# Side-chain chemistry of a minibinder against phosphoglycolate phosphatase

The site on phosphoglycolate phosphatase from Rhodobacterales posed a problem of mixed chemistry. Aromatic and aliphatic side chains on its helices lay beside loops bearing carboxylates and exposed backbone groups, so a binder had to cover nonpolar surface while accommodating polar neighbours. The starting design was a 68-residue minibinder with three helices and a short tail.

Target sequence: MTPPKLVIFDCDGVIVDSEPPTLDLLRDDFAAHGLDLTMADIERDYTGLLMANVAKKARENGAALPQDWVDSFYVKMFNRLRDGVPLIEGVRTVFEALDAAGIPYRVASNGPDAKMDITLGAYPDLHARLKGRIHSAHTHGTAKPDPELLLIAARAEGVAPEDCVMIDDSPSGCISARRAGIRCFGFDPTGDGARLVAEGAEHLRSMNELCARIGL

Starting design: SRAVDLLVEIFSGGSDDPELVEKYRKEWEKHYKILKKFYKKMYGDEVDEDDEEGLDEFVMEMAFDGIL

Structure prediction before any mutation:
Amino acid sequence: MTPPKLVIFDCDGVIVDSEPPTLDLLRDDFAAHGLDLTMADIERDYTGLLMANVAKKARENGAALPQDWVDSFYVKMFNRLRDGVPLIEGVRTVFEALDAAGIPYRVASNGPDAKMDITLGAYPDLHARLKGRIHSAHTHGTAKPDPELLLIAARAEGVAPEDCVMIDDSPSGCISARRAGIRCFGFDPTGDGARLVAEGAEHLRSMNELCARIGL
Amino acid sequence: SRAVDLLVEIFSGGSDDPELVEKYRKEWEKHYKILKKFYKKMYGDEVDEDDEEGLDEFVMEMAFDGIL
Repeated sequence: MTPPKLVIFDCDGVIVDSEPPTLDLLRDDFAAHGLDLTMADIERDYTGLLMANVAKKARENGAALPQDWVDSFYVKMFNRLRDGVPLIEGVRTVFEALDAAGIPYRVASNGPDAKMDITLGAYPDLHARLKGRIHSAHTHGTAKPDPELLLIAARAEGVAPEDCVMIDDSPSGCISARRAGIRCFGFDPTGDGARLVAEGAEHLRSMNELCARIGL
Repeated sequence: SRAVDLLVEIFSGGSDDPELVEKYRKEWEKHYKILKKFYKKMYGDEVDEDDEEGLDEFVMEMAFDGIL
């Protein structure tokens, strides 16, 4: 298998592991409002929802959430991100291998540059490697699952879509890659990847597998 | 909008510096217009154009990249 000429990464859930700290925060905040849940309960019942629906469901289950809770919780989440979140295991080694092979990489994210400045800013060496290589939906005016954000990243490197690889942990990212004609690895380290495979991705269980999977 | 006001507060760190607050207000008002167009493109038949609450929720979700 011939190595790609460009690797495109999602940021949250692919480079930085931002979800577990925010789920911990949610569990602790619910407990402060009278709803004691396990992390398994949080992961099963309170992920993948709009925050208004998270609040509605928690109130139905007994949480005494004030009316302004959604706004106040966004503040708490952002402050938690400012405290630093861990890297996804193995991602530093992948970047080192891509650098050694002379393969460029870029970020395509639905999140704003300002948020990635905070989460990546905790890792100055990685942040510096990515300078000028981050493509935000907020800047380009297009978002996954639309393919254009990925096509913008590919054009910025002068690489055809068939010579790119995308790494994303969400169905919307996998759909974007399929629509762009870009080979996609659906990163799901804790599950079977079925939701991502359904959208045309190859399941990636660990970043430690990626280099071998792309012919490095 | 309420989302823009909140995002300015969040990203300015609650600063009273009028130059910093104005910088983020200009930035988030620009992003809000972009995201409003995208919101209508994705959900136009399912949402009222005047659904400011739904749009504000979408803007907040996009700002946090749907972490939850």

All structures and outcomes were computed rather than measured, with each effect on binding assessed from the interface of a predicted complex. Each candidate carried a single change to the best design so far and was compared with it.

## Helical contacts with the aromatic patch and its neighbouring loops

The first candidate carried I10F in helix 1, where the isoleucine lay against target Y74, V75 and F78 and made a backbone hydrogen bond to R82. The modelled interface deteriorated. Phenylalanine kept F78 and the hydrogen bond, but traded Y74 and V75 for packing against target R82 and I118, which suggested that the ring fitted the original niche less well.

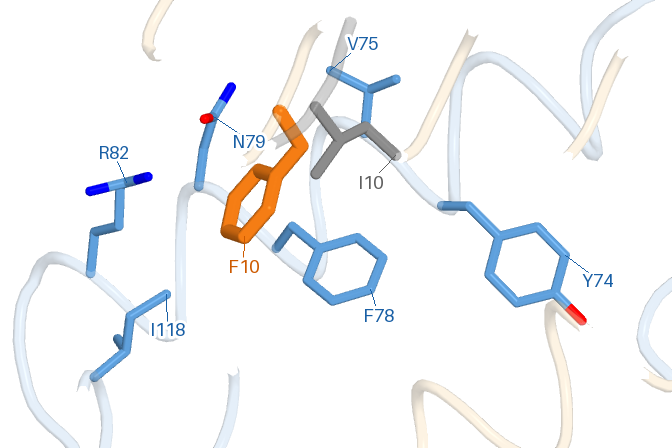
I10F among target Y74, V75, F78, R82 and I118, with the old side chain gray, the new one orange and target residues blue. Dashes in these pictures mark polar contacts in a single prediction; the text counts only contacts that most of the models share.

In helix 3, M60V shortened a methionine that rested on target Y74. Predicted binding was essentially unchanged, and methionine was retained. Valine still reached Y74, and binder E61 gained contact with target M51, so a smaller aliphatic group seemed sufficient here.

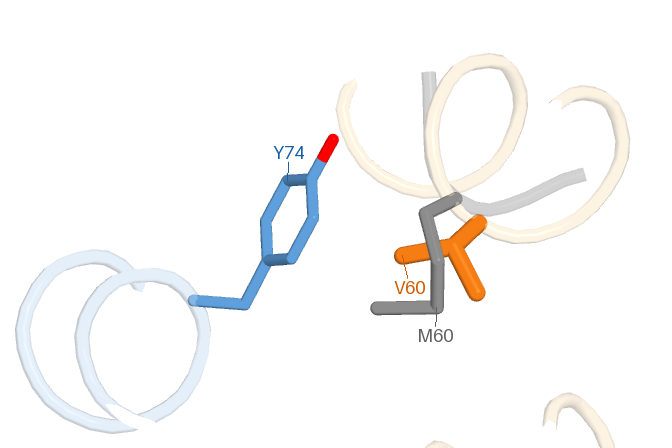
M60V beside target Y74.

I10Q put a polar amide in place of the isoleucine that covered target Y74, V75 and F78. This candidate was predicted to bind far more weakly. It could not be placed reliably on the target, leaving no contacts to interpret, although an amide would plausibly be a poor partner for such nonpolar surface.

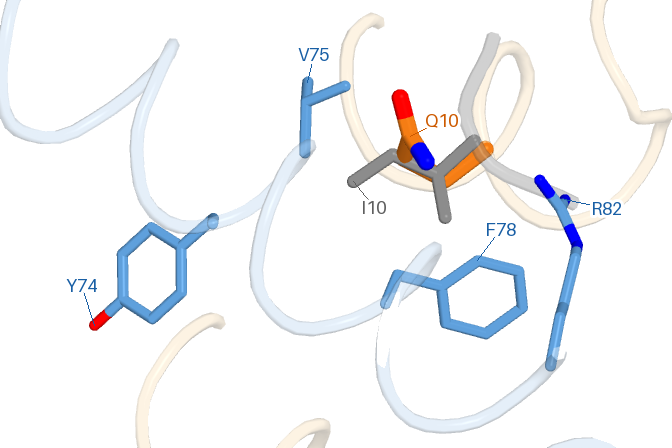
I10Q with target Y74, V75, F78 and R82.

The change W28F reduced the helix 2 ring that contacted target P112 and H138. Expected affinity stayed about level, and tryptophan remained. Phenylalanine touched only P112, and binder D65 lost target G111, but binder M62 and A63 gained target A143 and P112, respectively. These shifts may have offset one another.

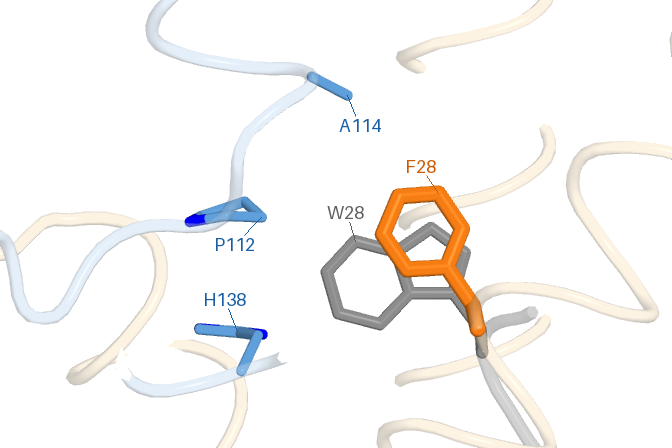
W28F near target P112, A114 and H138.

Back in helix 1, F11T replaced a ring that lay against target F78, A114 and K115. The change was predicted to diminish binding. Threonine kept F78 and A114 and made a backbone hydrogen bond to target R82, but lost K115; the added bond apparently did not repay the loss of nonpolar bulk.

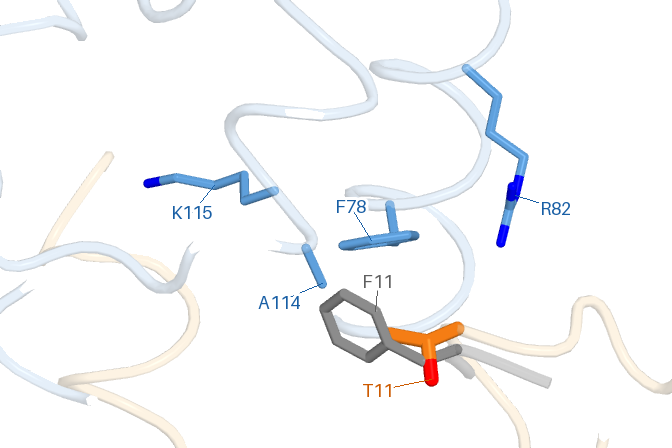
F11T with target F78, R82, A114 and K115.

## The tail and the face of helix 1

L68N altered the binder's terminal residue, a leucine in contact with target T22, L23, L26, M51 and M77. The modelled interface improved, and this candidate became the best design so far. Asparagine gave up those contacts for a hydrogen bond to the backbone of target L49, while binder F64 gained target T22. A polar anchor may have suited the chain end better and left the nearby ring room to settle.

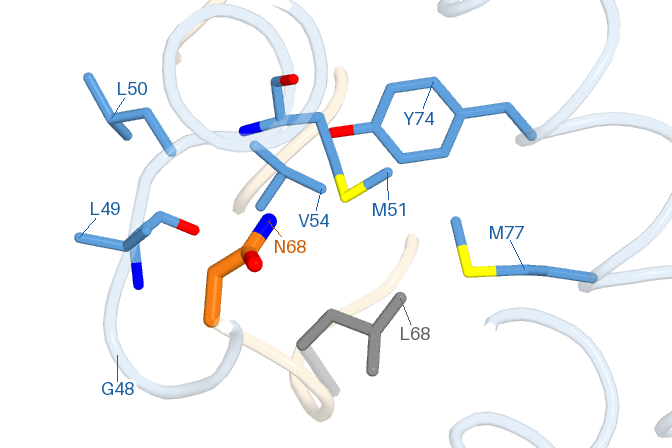
L68N among target G48, L49, L50, M51 and M77.

With N68 in place, I10M exchanged the isoleucine, now touching target V75 and F78, for an unbranched chain. The candidate was predicted to bind worse. Methionine kept both partners but lost the backbone hydrogen bond to target R82. Binder I67 gained target M51, whereas binder F64 lost T22. Together with the phenylalanine and glutamine variants, this suggested that position 10 needed a compact, branched shape as well as hydrophobicity.

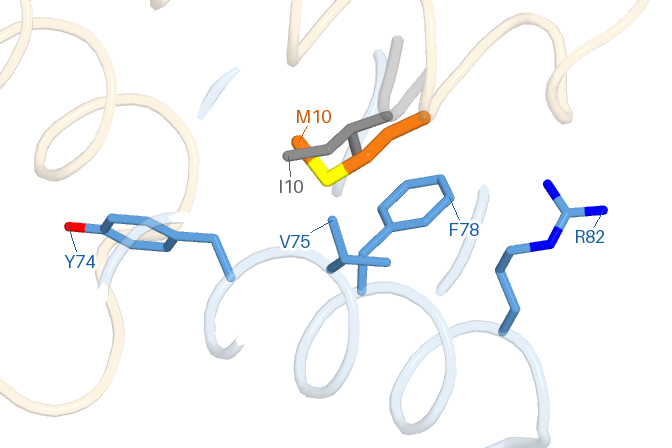
I10M beside target Y74, V75, F78 and R82.

F11Y added a hydroxyl to the ring that now met target F78, A114 and I118. This was expected to reduce affinity. Tyrosine retained those partners and added target K115, but binder F64 again lost target T22. Since threonine had also fared worse, the position probably preferred a wholly nonpolar side chain.

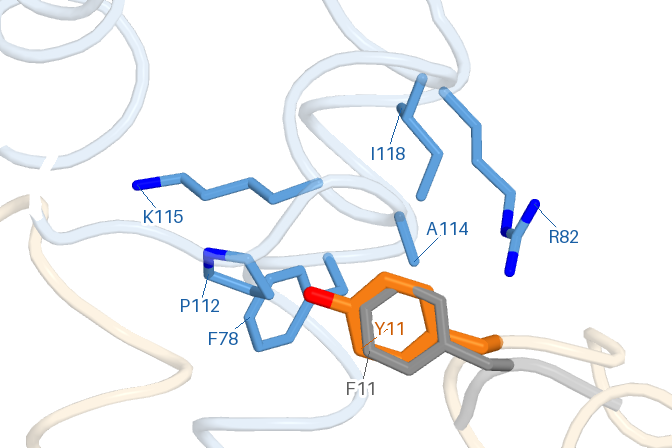
F11Y among target F78, A114, K115 and I118.

The next candidate, L6Y, enlarged a helix 1 leucine that leaned on target D71. Predicted binding diminished sharply. No dependable arrangement of the complex emerged, so crowding by the larger ring remained only a conjecture.

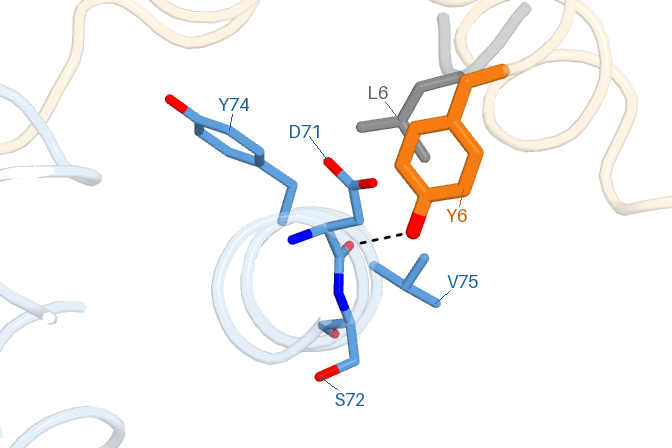
L6Y near target D71, S72, Y74 and V75.

## Helix 3 and the surface around target Y74

F64Q replaced a ring nestled among target T22, Y74, M77 and F78, at a position whose backbone hydrogen bonded to target K115. The candidate was predicted to bind more weakly. Glutamine kept only Y74 and lost the hydrogen bond. New contacts from binder L6 to target Y74, and from binder I67 to target L81 and K115, apparently could not make up for the vacated pocket.

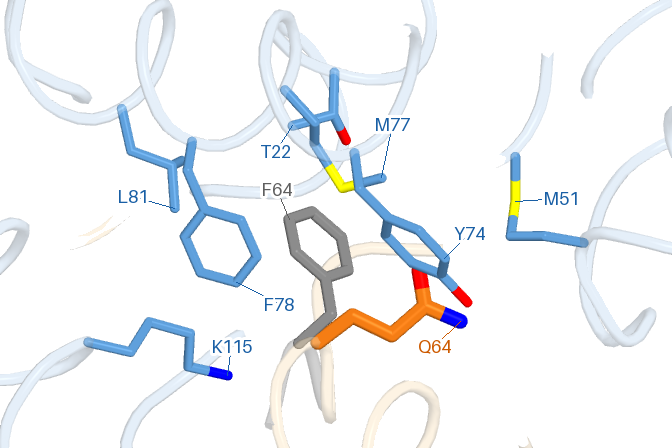
F64Q with target T22, Y74, M77, F78, L81 and K115.

F64L put an aliphatic side chain in place of the same ring between target T22, Y74, M77 and F78. The modelled interface deteriorated here too. Leucine preserved Y74, F78 and the bond to K115 but did not reach T22 or M77, implying that hydrophobicity without the ring's size and shape was insufficient.

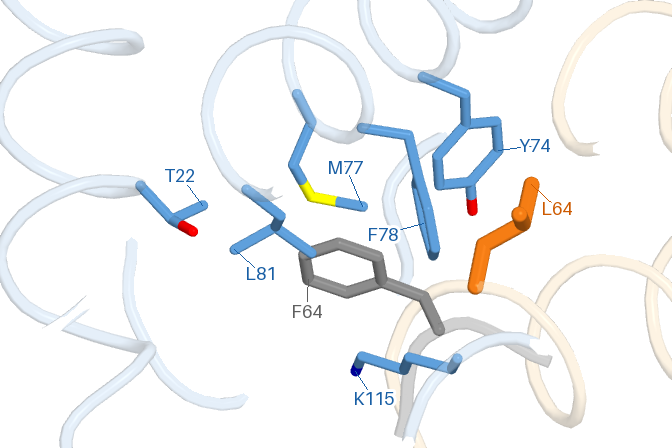
F64L among target T22, Y74, M77, F78 and K115.

F64N substituted a short amide for the phenylalanine in that pocket. It was expected to reduce affinity. Asparagine held target Y74, M77 and the bond to K115 while losing T22 and F78. Every replacement thus covered only part of the pocket, the likely reason that phenylalanine was preferred.

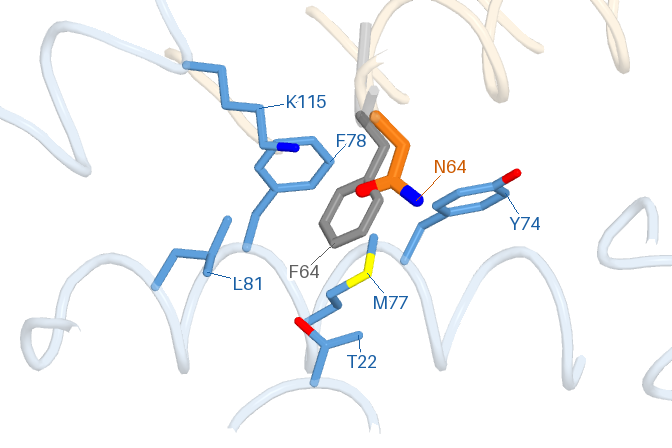
F64N beside target T22, Y74, M77, F78 and K115.

One helical turn away, E61V removed a glutamate that lay along target L50 and hydrogen bonded to Y74. The resulting candidate was predicted to bind worse. Valine merely grazed L50 and offered no side-chain hydrogen bond, so both length and a polar tip probably mattered. L68N was still the only change carried forward.

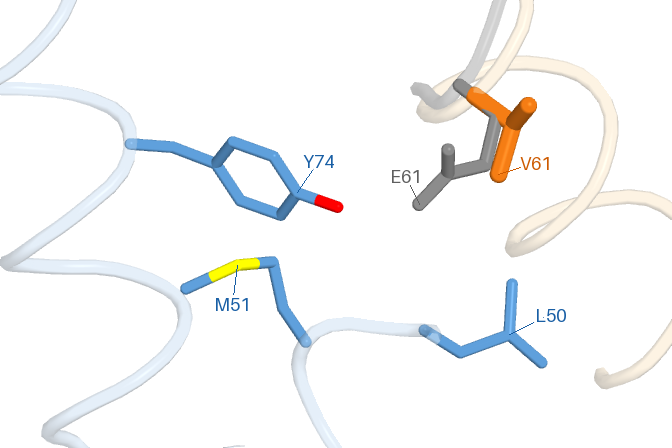
E61V near target L50, M51 and Y74.

## Helix 2 and the tail against the target's loops

F38I changed a helix 2 phenylalanine that sat on target T142 and A143. The change was predicted to boost binding and joined L68N in the best design so far. Isoleucine contacted target G141 and T142, and binder I34 came against target H138. The smaller side chain may have let the helix lie closer to this loop.

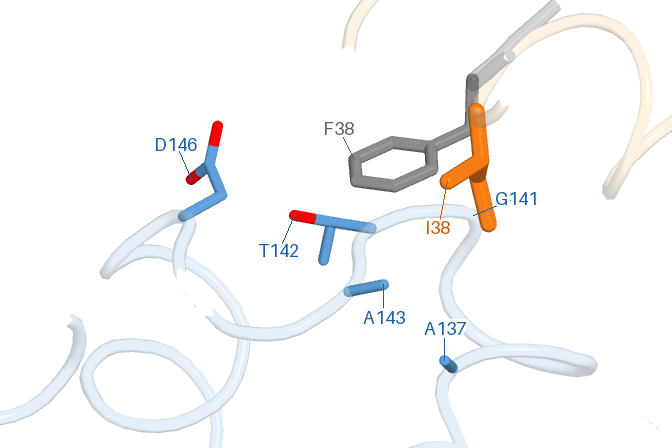
F38I beside target G141, T142 and A143.

In the tail, I67P replaced an isoleucine that had no persistent partner on the target at this stage. The candidate was predicted to bind more tightly and was carried forward. Proline rested against target E19, and binder D65 gained a hydrogen bond to target S109. Because proline restricts backbone rotation, it plausibly held the tail in a shape that favored both interactions.

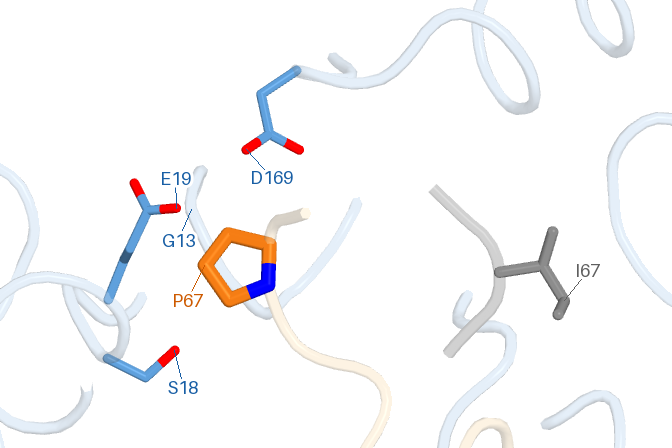
I67P near target G13, S18, E19 and D169, with the old binder laid onto the new pose.

I34G removed the helix 2 side chain that touched target H138. The modelled interface deteriorated severely. Glycine only brushed target H138 and G141, although binder I38 gained A137. Farther away, binder I10 lost its bond to target R82, and binder D65 lost both its bond to target S109 and its closeness to the like-charged D10. Lost packing and glycine's low helix propensity may together have disturbed how the whole binder sat.

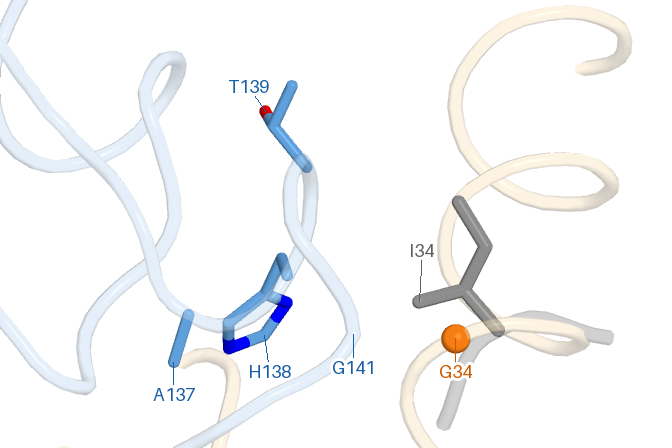
I34G with target A137, H138, T139 and G141.

## The methionines of helix 3

M60F introduced a ring where methionine lay on target Y74. This change was expected to reduce affinity greatly. Phenylalanine still touched Y74, while binder D65 lost its hydrogen bond to target S109. The contacts did not fully explain so large an effect, but the earlier tolerance of valine suggested that rigid bulk was the difficulty.

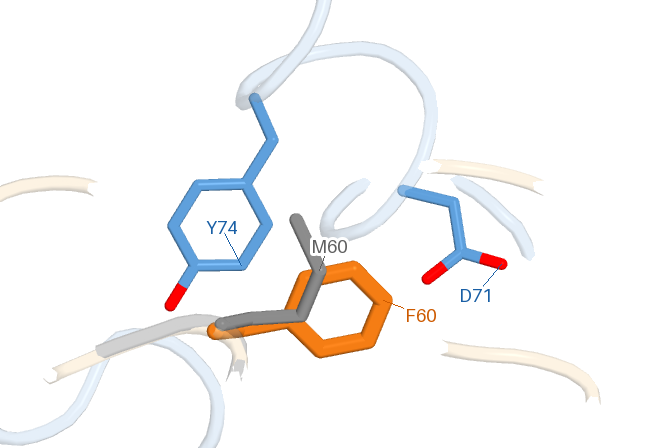
M60F beside target D71 and Y74.

M62L placed a branched side chain where methionine contacted target N110 and made a backbone hydrogen bond to H138. The candidate was predicted to bind more weakly and was set aside. Leucine kept both interactions, but binder I34 lost target H138, perhaps because branching altered the packing between helices.

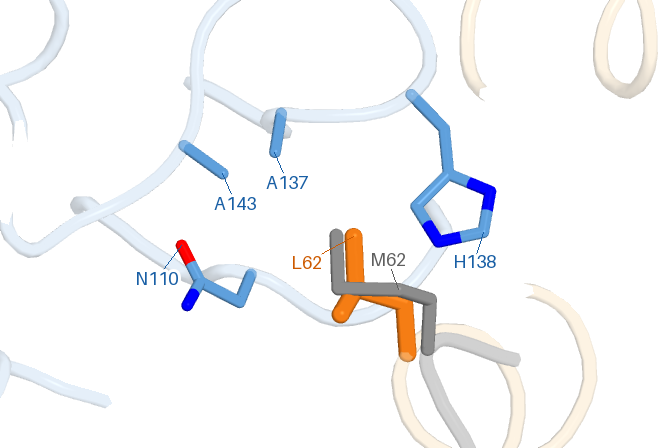
M62L among target N110, A137, H138 and A143.

## The interface as a whole

The best design overall combined L68N, F38I and I67P. It was predicted to bind far better than the starting design, and its interface was modelled with confidence.

Final design: SRAVDLLVEIFSGGSDDPELVEKYRKEWEKHYKILKKIYKKMYGDEVDEDDEEGLDEFVMEMAFDGPN

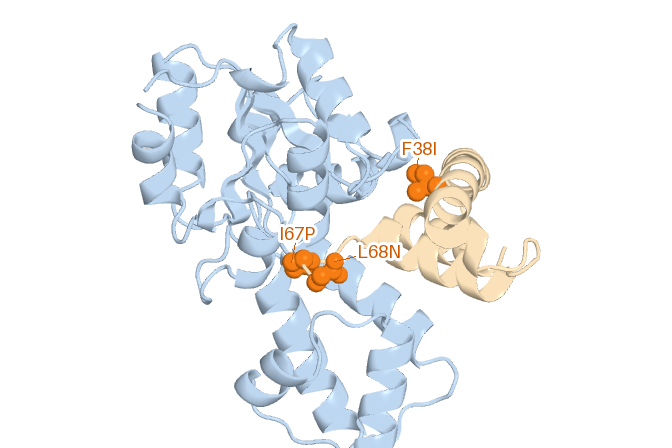
The final complex, with the target pale blue, the binder pale orange and the side chains that differ from the start as orange spheres.

The predictions favored a closely fitted nonpolar core over target Y74 and F78, supplied by a branched isoleucine at binder position 10 and phenylalanines at 11 and 64. Around it, they favored leucine over tyrosine at 6, methionine or valine at 60, methionine over leucine at 62, and a glutamate at 61 long enough to hydrogen bond to target Y74. Along target H138 to A143, isoleucines at binder positions 34 and 38 were preferred, while position 28 accepted either tryptophan or phenylalanine.

In the tail, the predictions favored proline at 67 and a small polar residue at 68 over larger aliphatic groups, although N68 had no steady target contact in the final model. Binder D65 hydrogen bonded to target S109, G111 and K115 despite lying near the acidic D10 and D12; it was never varied, so its net contribution remained unknown. The changes to avoid, by these predictions, were polar or reshaped side chains in the core, aromatic rings at binder positions 6, 10 and 60, a short nonpolar residue at 61, and glycine at 34.